The target was a bacterial thiamine-binding protein of the MTH1187 family. The site on it was mostly helical, with acidic and nonpolar side chains interspersed and a stretch of strand alongside.

Target sequence: MATASLTISADTGDGIREYVAIALDVLDELGIHYELTSMATNMEGDVATLCHALTLIHERCHAHGAVRVGSLLKIDDRIDTAQTLASKIQHVQAYRARASAKG

Starting antibody Fv: VH: QVQLQQSRAELARPGASVKMSCKASGYTFTNYFMQWVKQRPGQALEWIGYINTQDGATKNNQKFKDKATLTADKSSSTAYMQLSSLTSDDSAVYYCARGLITFGYWGQGTTLTVSS VL: DIVLTQSPAILSVTPGDSVSLSCRASQSASYILHWYQQRSHESPRLLITYFNSRRSGIPSRFSGNGSGTDFTLNINSVETEDFGMYFCQQAFDFIATFGGGTKLEIK

Computed backbone of the complex, before any changes:
Amino acid sequence: MATASLTISADTGDGIREYVAIALDVLDELGIHYELTSMATNMEGDVATLCHALTLIHERCHAHGAVRVGSLLKIDDRIDTAQTLASKIQHVQAYRARASAKG
Amino acid sequence: QVQLQQSRAELARPGASVKMSCKASGYTFTNYFMQWVKQRPGQALEWIGYINTQDGATKNNQKFKDKATLTADKSSSTAYMQLSSLTSDDSAVYYCARGLITFGYWGQGTTLTVSS
Amino acid sequence: DIVLTQSPAILSVTPGDSVSLSCRASQSASYILHWYQQRSHESPRLLITYFNSRRSGIPSRFSGNGSGTDFTLNINSVETEDFGMYFCQQAFDFIATFGGGTKLEIK
């Protein structure tokens, strides 16, 4: 399992929120677990599924009239341990606690 | 599991207003648009409009712009539709549905009967 | 607005028959065409999205195809639970419209 962050932009006369809704519909359709943040949609899944989701999001945005779609997908893929959105947060919190104790 | 629970059947007189509700559960309410659809007995589905549950912005079928008012309450995960100046033509089943492009989850419907 | 015209209005068949239901758009819907089933006294149920993508949990006897303005829902070997109304829906430019429906009934 990989974790990823995704941002989407669309150059249209319509609101960006409608195109974000298209993206969320794709994630639901493919069974991808995600969490929205103020900066990005954070996701987890295998790399092939995450890339397929991105392709489908672009196709659907264009079908709805976006003439230009931009995206950024950052994938963190580890094979040496199981990784989820929750486990990444816990790892950062534990690191910060250890760093503070040494100070 | 996603569920949309709509309010009970309504009886109303011509000229009155009614406000019906659609309570969402099993997902993050503000992540999805909520749709409203009318269906008179034996007839096709007719799109009324949608609300962006995060900021309250709406888009309505022009036919319903003076008939239906859509609102949402984030704290209760509930969408509302108010129908005003009721006539017998407003007698129908009204559905809420989650989504913007595809209507993947539907409420059970609220039957409105307008009679004198 | 895009007008969706469904035909035939009524289709009478025997279980086991294969059928095709037509939906024609008044102008291009950019493949943003969806199919719903509504059994008697039930809410609509989404079957097919984006003209040919079958939703998870929908039996494989349902399929969709189409291009441009002409779209078809196919039901191979109709089963008794398939009788009811079928609607097409488009959402181009975030405006939803529905077709008039096709009633699939037992012969």

Numbering runs sequentially along each chain. Antibody residues are marked VH or VL, and unmarked residues belong to the target. All structures and binding effects here were predicted by computation, and none is an experimental result.

### VH L100K and VL I32L

Pairing VH L100K with VL I32L made the modelled interaction much weaker. VH Leu100 in CDR-H3 had rested against Glu18 and Ala21, and VL Ile32 in CDR-L1 against Ala63 and His64. The mutant could not be placed reliably. Burying a charged lysine may have been costly, although the reshaped VL side chain could also have contributed.

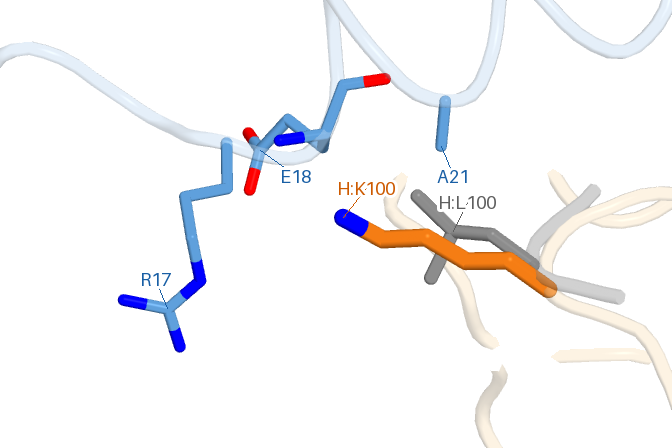
VH L100K near Arg17, Glu18 and Ala21, with the old side chain in gray, the new one in orange and target residues in blue. In every panel, a dashed line is a polar contact in that particular model; a bond that most other predictions lack is treated as absent in the text.

### VH Y32L and VL F92M

With VH Y32L and VL F92M, the modelled interaction stayed about the same. VH Tyr32 in CDR-H1 had hydrogen-bonded to Asp28 and Tyr34, whereas leucine lay against Leu24. VL Phe92 in CDR-L3 had only grazed Ala63, and methionine found no lasting partner.

New hydrogen bonds, from the VH Thr30 and VH Asn31 backbones to Arg17 and from VH Arg98 to Tyr34, may have offset the losses. These included the VH Asp55 salt bridge to Arg17 and the VH Tyr50 bond to Glu18. The starting Fv remained the working design.

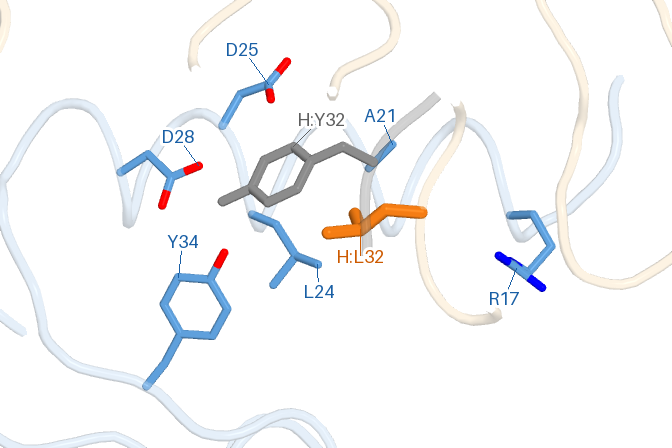
VH Y32L among Arg17, Leu24, Asp28 and Tyr34.

### VH Y50R and VH D55Y

The CDR-H2 mutations VH Y50R and VH D55Y sharply weakened the modelled interaction. They replaced the hydrogen-bond partner of Glu18 and the salt-bridge partner of Arg17, and no dependable binding mode emerged. Because the loop changed in both charge and bulk, this mutant alone could not separate the causes.

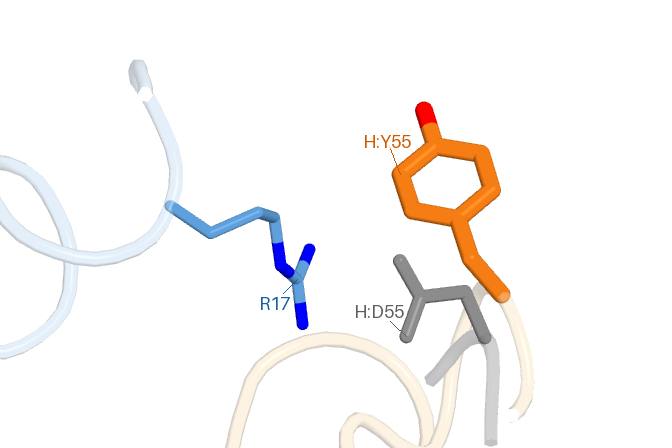
VH D55Y beside Arg17.

### VH I101K and VL S30A

A large drop in modelled interaction strength followed VH I101K with VL S30A. VH Ile101 in CDR-H3 had nestled against Ile22 and His64, while VL Ser30 in CDR-L1 touched Ala63. The mutant's position on the target was uncertain. Putting a charge against nonpolar Ile22 seemed a likelier problem than removing a serine hydroxyl, but neither was tested alone.

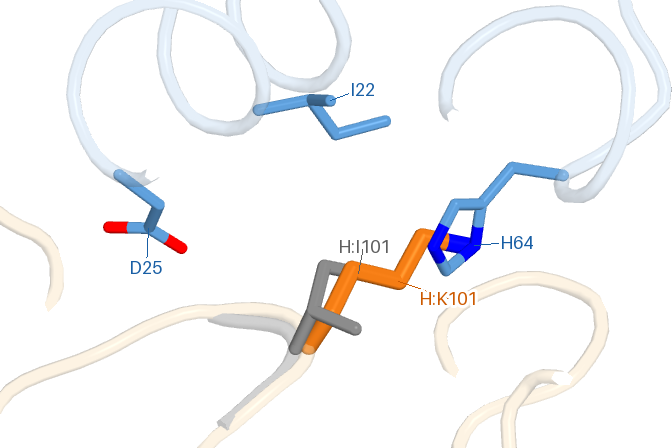
VH I101K laid onto the earlier design's pose, with Ile22, Asp25 and His64.

### VH F33Y

VH F33Y left the modelled interaction essentially unchanged. The original CDR-H1 phenylalanine covered Arg17, Glu18 and Ala21. Tyrosine kept only the Ala21 contact, and VH Tyr50 lost its bond to Glu18. The added hydroxyl was apparently tolerated but offered no reason to keep it.

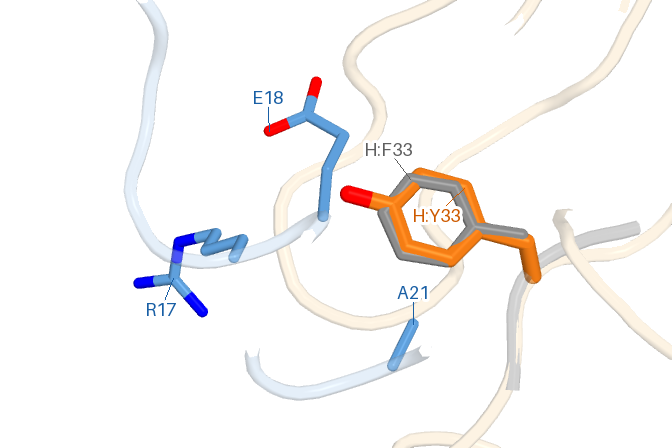
VH F33Y facing Arg17, Glu18 and Ala21.

### VL R55Y

The modelled interaction was no stronger or weaker to speak of after VL R55Y. This CDR-L2 arginine had no consistent target contact, while tyrosine lay against Asp28 and Glu29. The VL Ser56 backbone also bonded to that of Glu29, and VH Tyr32 reached Leu24, though the VH Tyr50 bond to Glu18 went. The extra contacts brought no net benefit, and arginine stayed.

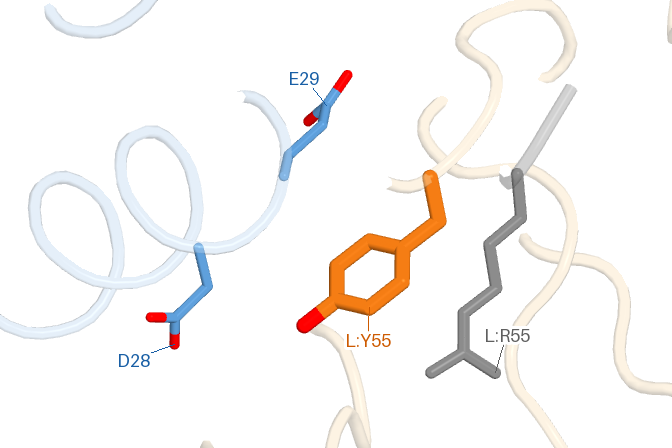
VL R55Y next to Asp28 and Glu29.

### VH Y32S and VL F92V

Shrinking two aromatics through VH Y32S and VL F92V made little difference to the modelled interaction. Serine gave up the bonds to Asp28 and Tyr34 and merely brushed Arg17, and valine lost the marginal contact with Ala63. VH Arg98 again picked up Tyr34, while VH Tyr50 and VH Asp55 let go of Glu18 and Arg17. Neither original ring appeared essential.

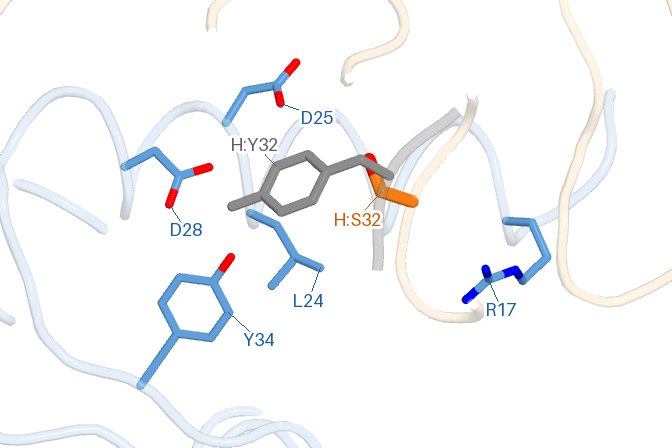
VH Y32S with Arg17, Leu24, Asp28 and Tyr34.

### VH F33N and VL F92Y

VH F33N combined with VL F92Y gave a weaker modelled interaction. No trustworthy complex was obtained, so the new contacts were unknown. Small, polar asparagine probably could not cover Arg17, Glu18 and Ala21 as VH Phe33 had. VL Phe92 had been peripheral, which made it the less likely cause, though an effect of its new hydroxyl could not be excluded.

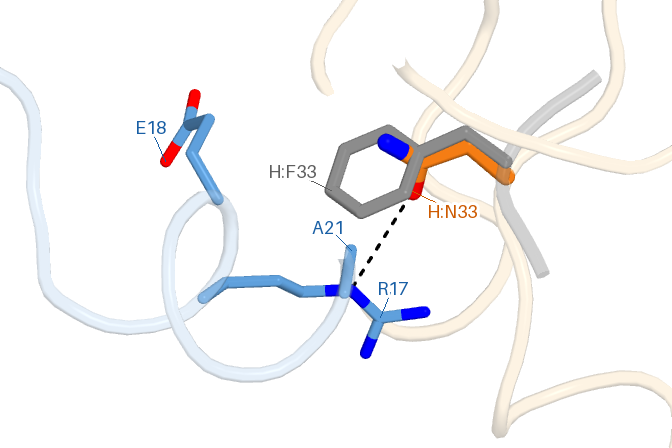
VH F33N near Arg17, Glu18 and Ala21.

### VH I101F and VL Y50Q

The modelled interaction became far weaker with VH I101F and VL Y50Q. Both original residues had engaged His64: VH Ile101 fitted against it and Ile22, while VL Tyr50 in CDR-L2 hydrogen-bonded to it and leaned on Arg60. The mutant had no well-defined placement. Phenylalanine may have been too bulky for the isoleucine's space, glutamine may have been a poor substitute for a flat ring, or both.

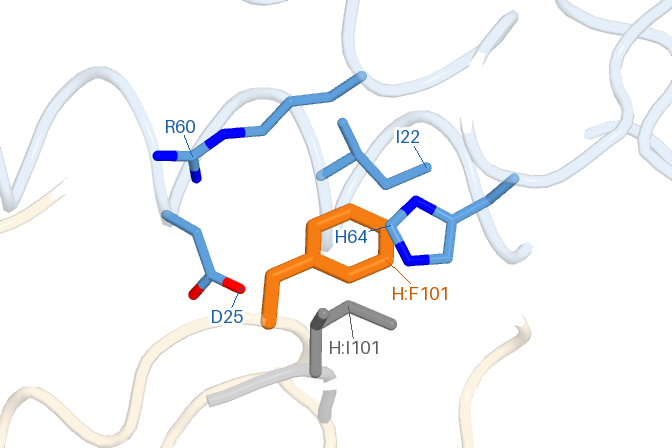
VH I101F with Ile22, Asp25, Arg60 and His64.

### VH Y50R

On its own, VH Y50R left the modelled interaction about where it had been. Arginine replaced the hydrogen bond to Glu18 with no stable contact, despite their opposite charges, and the VH Asp55 salt bridge to Arg17 also disappeared. Both links therefore looked dispensable. The earlier double mutant presumably suffered from the tyrosine at VH 55, alone or in combination with this arginine.

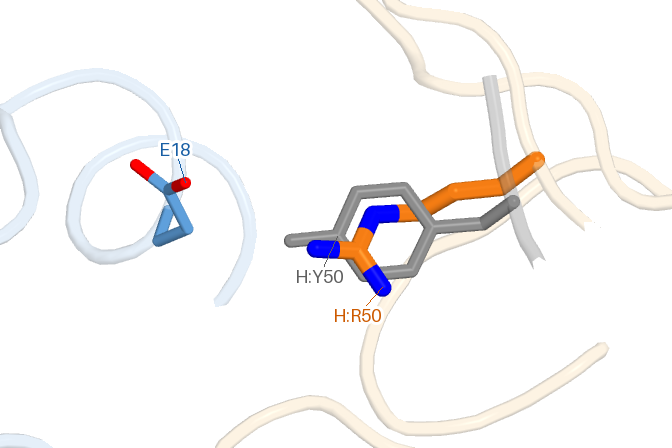
VH Y50R near Glu18.

### VH N31D and VL S30K

Introducing charges with VH N31D and VL S30K had no clear effect on the modelled interaction. The CDR-H1 aspartate touched Leu36 as asparagine had, while lysine made only glancing contact with Ala63. VH Tyr32 gained Leu24, and VH Asp55 lost its salt bridge. Both mutated positions probably lay near enough to the edge for their charges to stay in water.

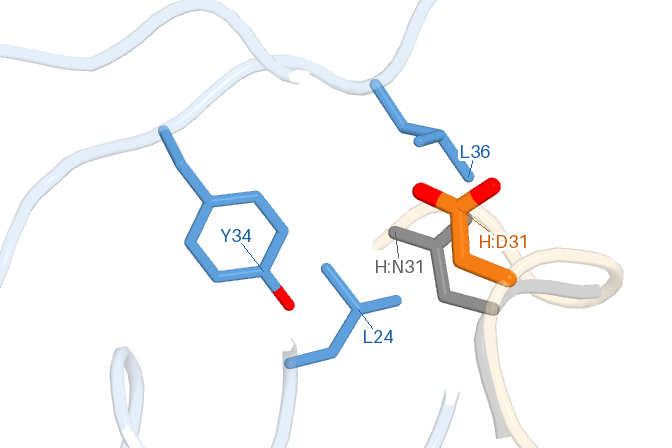
VH N31D near Leu24, Tyr34 and Leu36.

### VH L100R

The single mutation VH L100R greatly weakened the modelled interaction. The leucine's fit against Glu18 and Ala21 gave way to a complex that could not be modelled with confidence. Together with the lysine mutant, this suggested that the spot needed a nonpolar side chain. Even with acidic residues nearby, a positive charge seemed unable to repay the cost of being shielded from water.

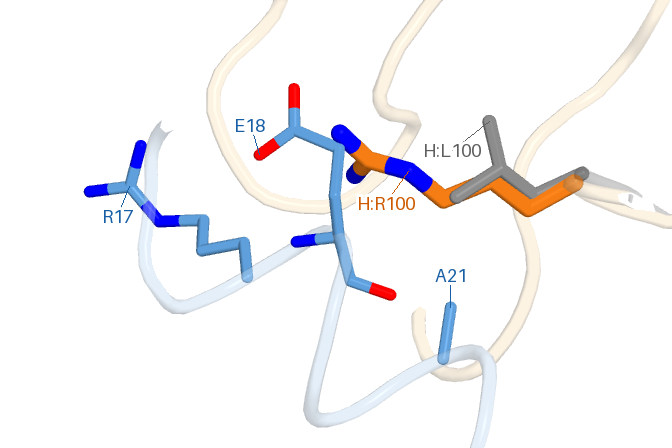
VH L100R laid onto the earlier design's pose, with Arg17, Glu18 and Ala21.

### VL D93L and VL F94V

Changing CDR-L3 by VL D93L and VL F94V weakened the modelled interaction. VL Asp93 had sat near the like-charged Asp14, and VL Phe94 had spread across Asp14, Glu18, Tyr19 and Ile22. The mutant's binding mode was unresolved. Any relief of repulsion may have been outweighed by losing the broad ring, though the two effects were not separated.

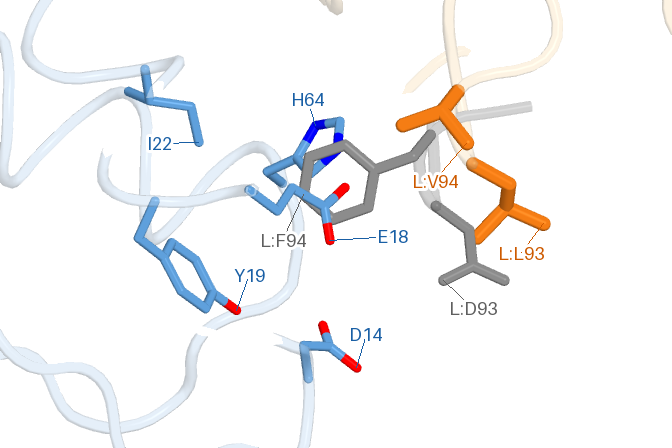
VL F94V and VL D93L with Asp14, Glu18, Tyr19, Ile22 and His64.

### VH N52F

VH N52F made the modelled interaction much stronger. The CDR-H2 asparagine had hardly reached Arg17, whereas phenylalanine packed against it. An aromatic face suits arginine's flat, charged end and its hydrocarbon stem, which plausibly explained the gain.

Elsewhere, VH Tyr32 met Leu24, VL Tyr50 settled against His64 and the VL Ser56 backbone bonded to Glu29. VH Tyr50 lost Glu18, and VL Phe94 lost Ile22. This mutant became the working design.

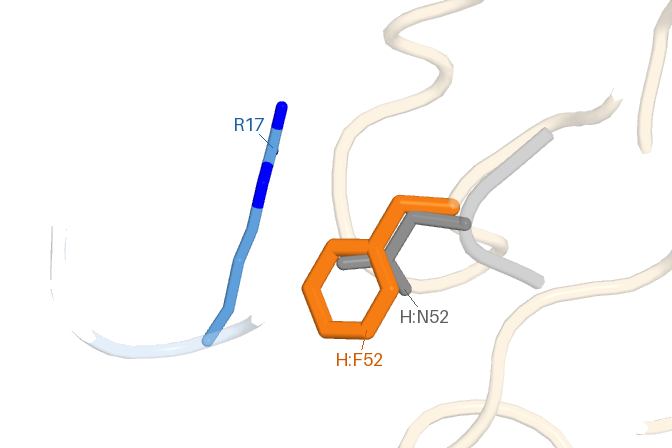
VH N52F against Arg17.

### VH A57D and VL A91T

Adding VH A57D and VL A91T strengthened the modelled interaction further. The CDR-H2 alanine had only skimmed Arg17, but aspartate pressed against it and formed a salt bridge. In CDR-L3, threonine remained as marginal to His64 as alanine had been, and VL Phe94 slipped off Tyr19. The new charge pair was the likelier source of the gain, although it was not tested separately. Both mutations were carried forward.

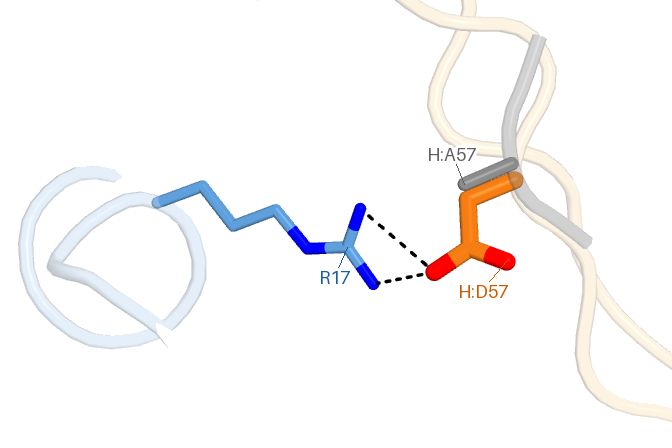
VH A57D beside Arg17.

### VH Y32H and VH L100F

With VH Y32H and VH L100F, the modelled interaction grew stronger than the working design's. Histidine kept the Leu24 contact and lay against Tyr34 instead of hydrogen-bonding to it. Phenylalanine retained the leucine's contacts with Glu18 and Ala21 and extended to Ile22.

The backbones of VH Phe100 and VH Thr102 now bonded to Asp25, and VH Tyr105 reached Asp28. A larger nonpolar side chain may have seated CDR-H3 better on the helix, but the histidine's share was unknown. Both joined the working design.

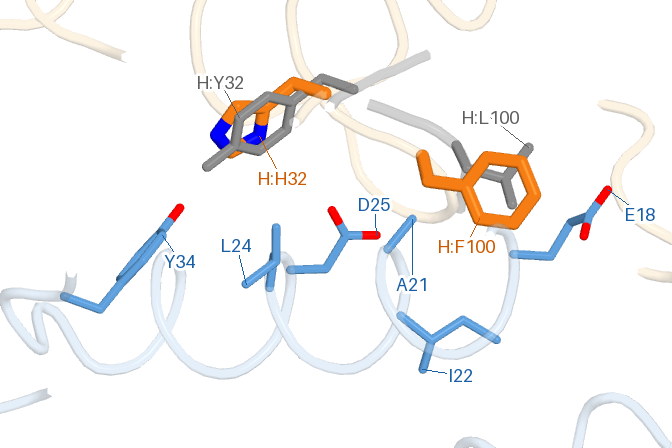
VH L100F and VH Y32H with Glu18, Ala21, Ile22, Leu24, Asp25 and Tyr34.

### VL T49I

The framework mutation VL T49I left the modelled interaction far weaker. In the working design, threonine hydrogen-bonded to Glu29 and Arg60. Isoleucine still touched Glu29 but had no hydroxyl to offer either residue. VH Phe100 and VH Thr102 also lost their backbone bonds to Asp25, and VH Tyr105 left Asp28, suggesting that this small polar residue helped position the wider interface. Threonine was retained.

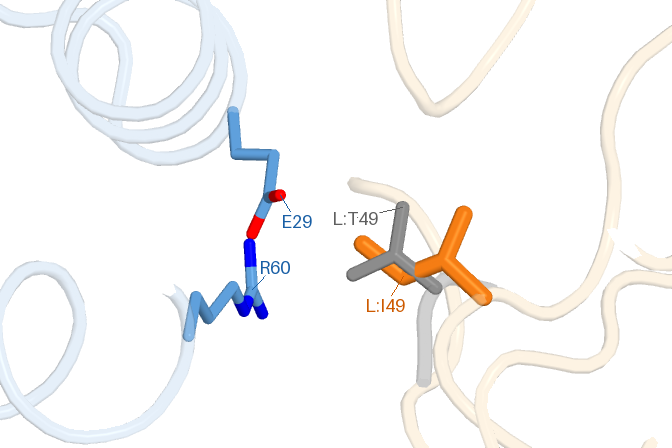
VL T49I near Glu29 and Arg60.

### What the predictions favored

The best design carried VH Y32H, VH N52F, VH A57D, VH L100F and VL A91T. Its interface was modelled with confidence, and its predicted interaction was much stronger than the starting Fv's.

Final Fv: VH: QVQLQQSRAELARPGASVKMSCKASGYTFTNHFMQWVKQRPGQALEWIGYIFTQDGDTKNNQKFKDKATLTADKSSSTAYMQLSSLTSDDSAVYYCARGFITFGYWGQGTTLTVSS VL: DIVLTQSPAILSVTPGDSVSLSCRASQSASYILHWYQQRSHESPRLLITYFNSRRSGIPSRFSGNGSGTDFTLNINSVETEDFGMYFCQQTFDFIATFGGGTKLEIK

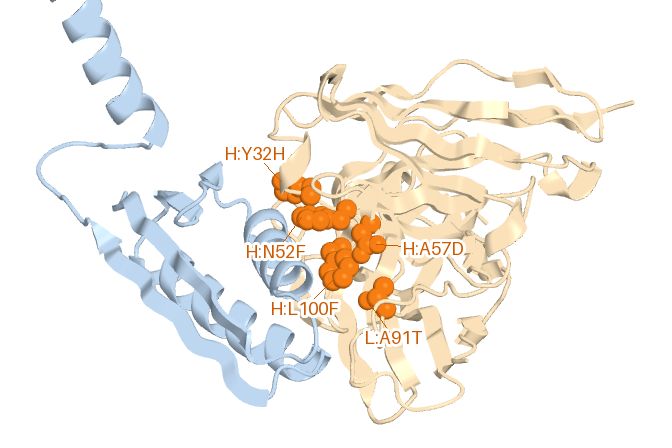
The final complex, with the target in pale blue, the Fv in pale orange and side chains that differ from the start as orange spheres.

The predictions favored surrounding Arg17 with an aromatic ring at VH 52, the clearest single gain, and aspartates at VH 55 and VH 57. Along Glu18, Ala21 and Ile22, they favored nonpolar coverage from VH Phe33, VH Phe100, VH Ile101 and VL Phe94, although much of that evidence came from paired mutations. Asp25 was served by the CDR-H3 backbone and Asp28 by VH Arg98. Around Glu29, Arg60 and His64, the preferred design kept the hydroxyl of VL Thr49 and the ring of VL Tyr50.

VH 31, VH 32, VH 50, VL 30 and VL 55 accepted substitutions more readily. The clearest things to avoid were a positive charge at VH 100 and a nonpolar replacement for VL Thr49. Paired mutants also argued against lysine or phenylalanine at VH 101, tyrosine at VH 55, and giving up the rings at VH 33, VL 50 or VL 94.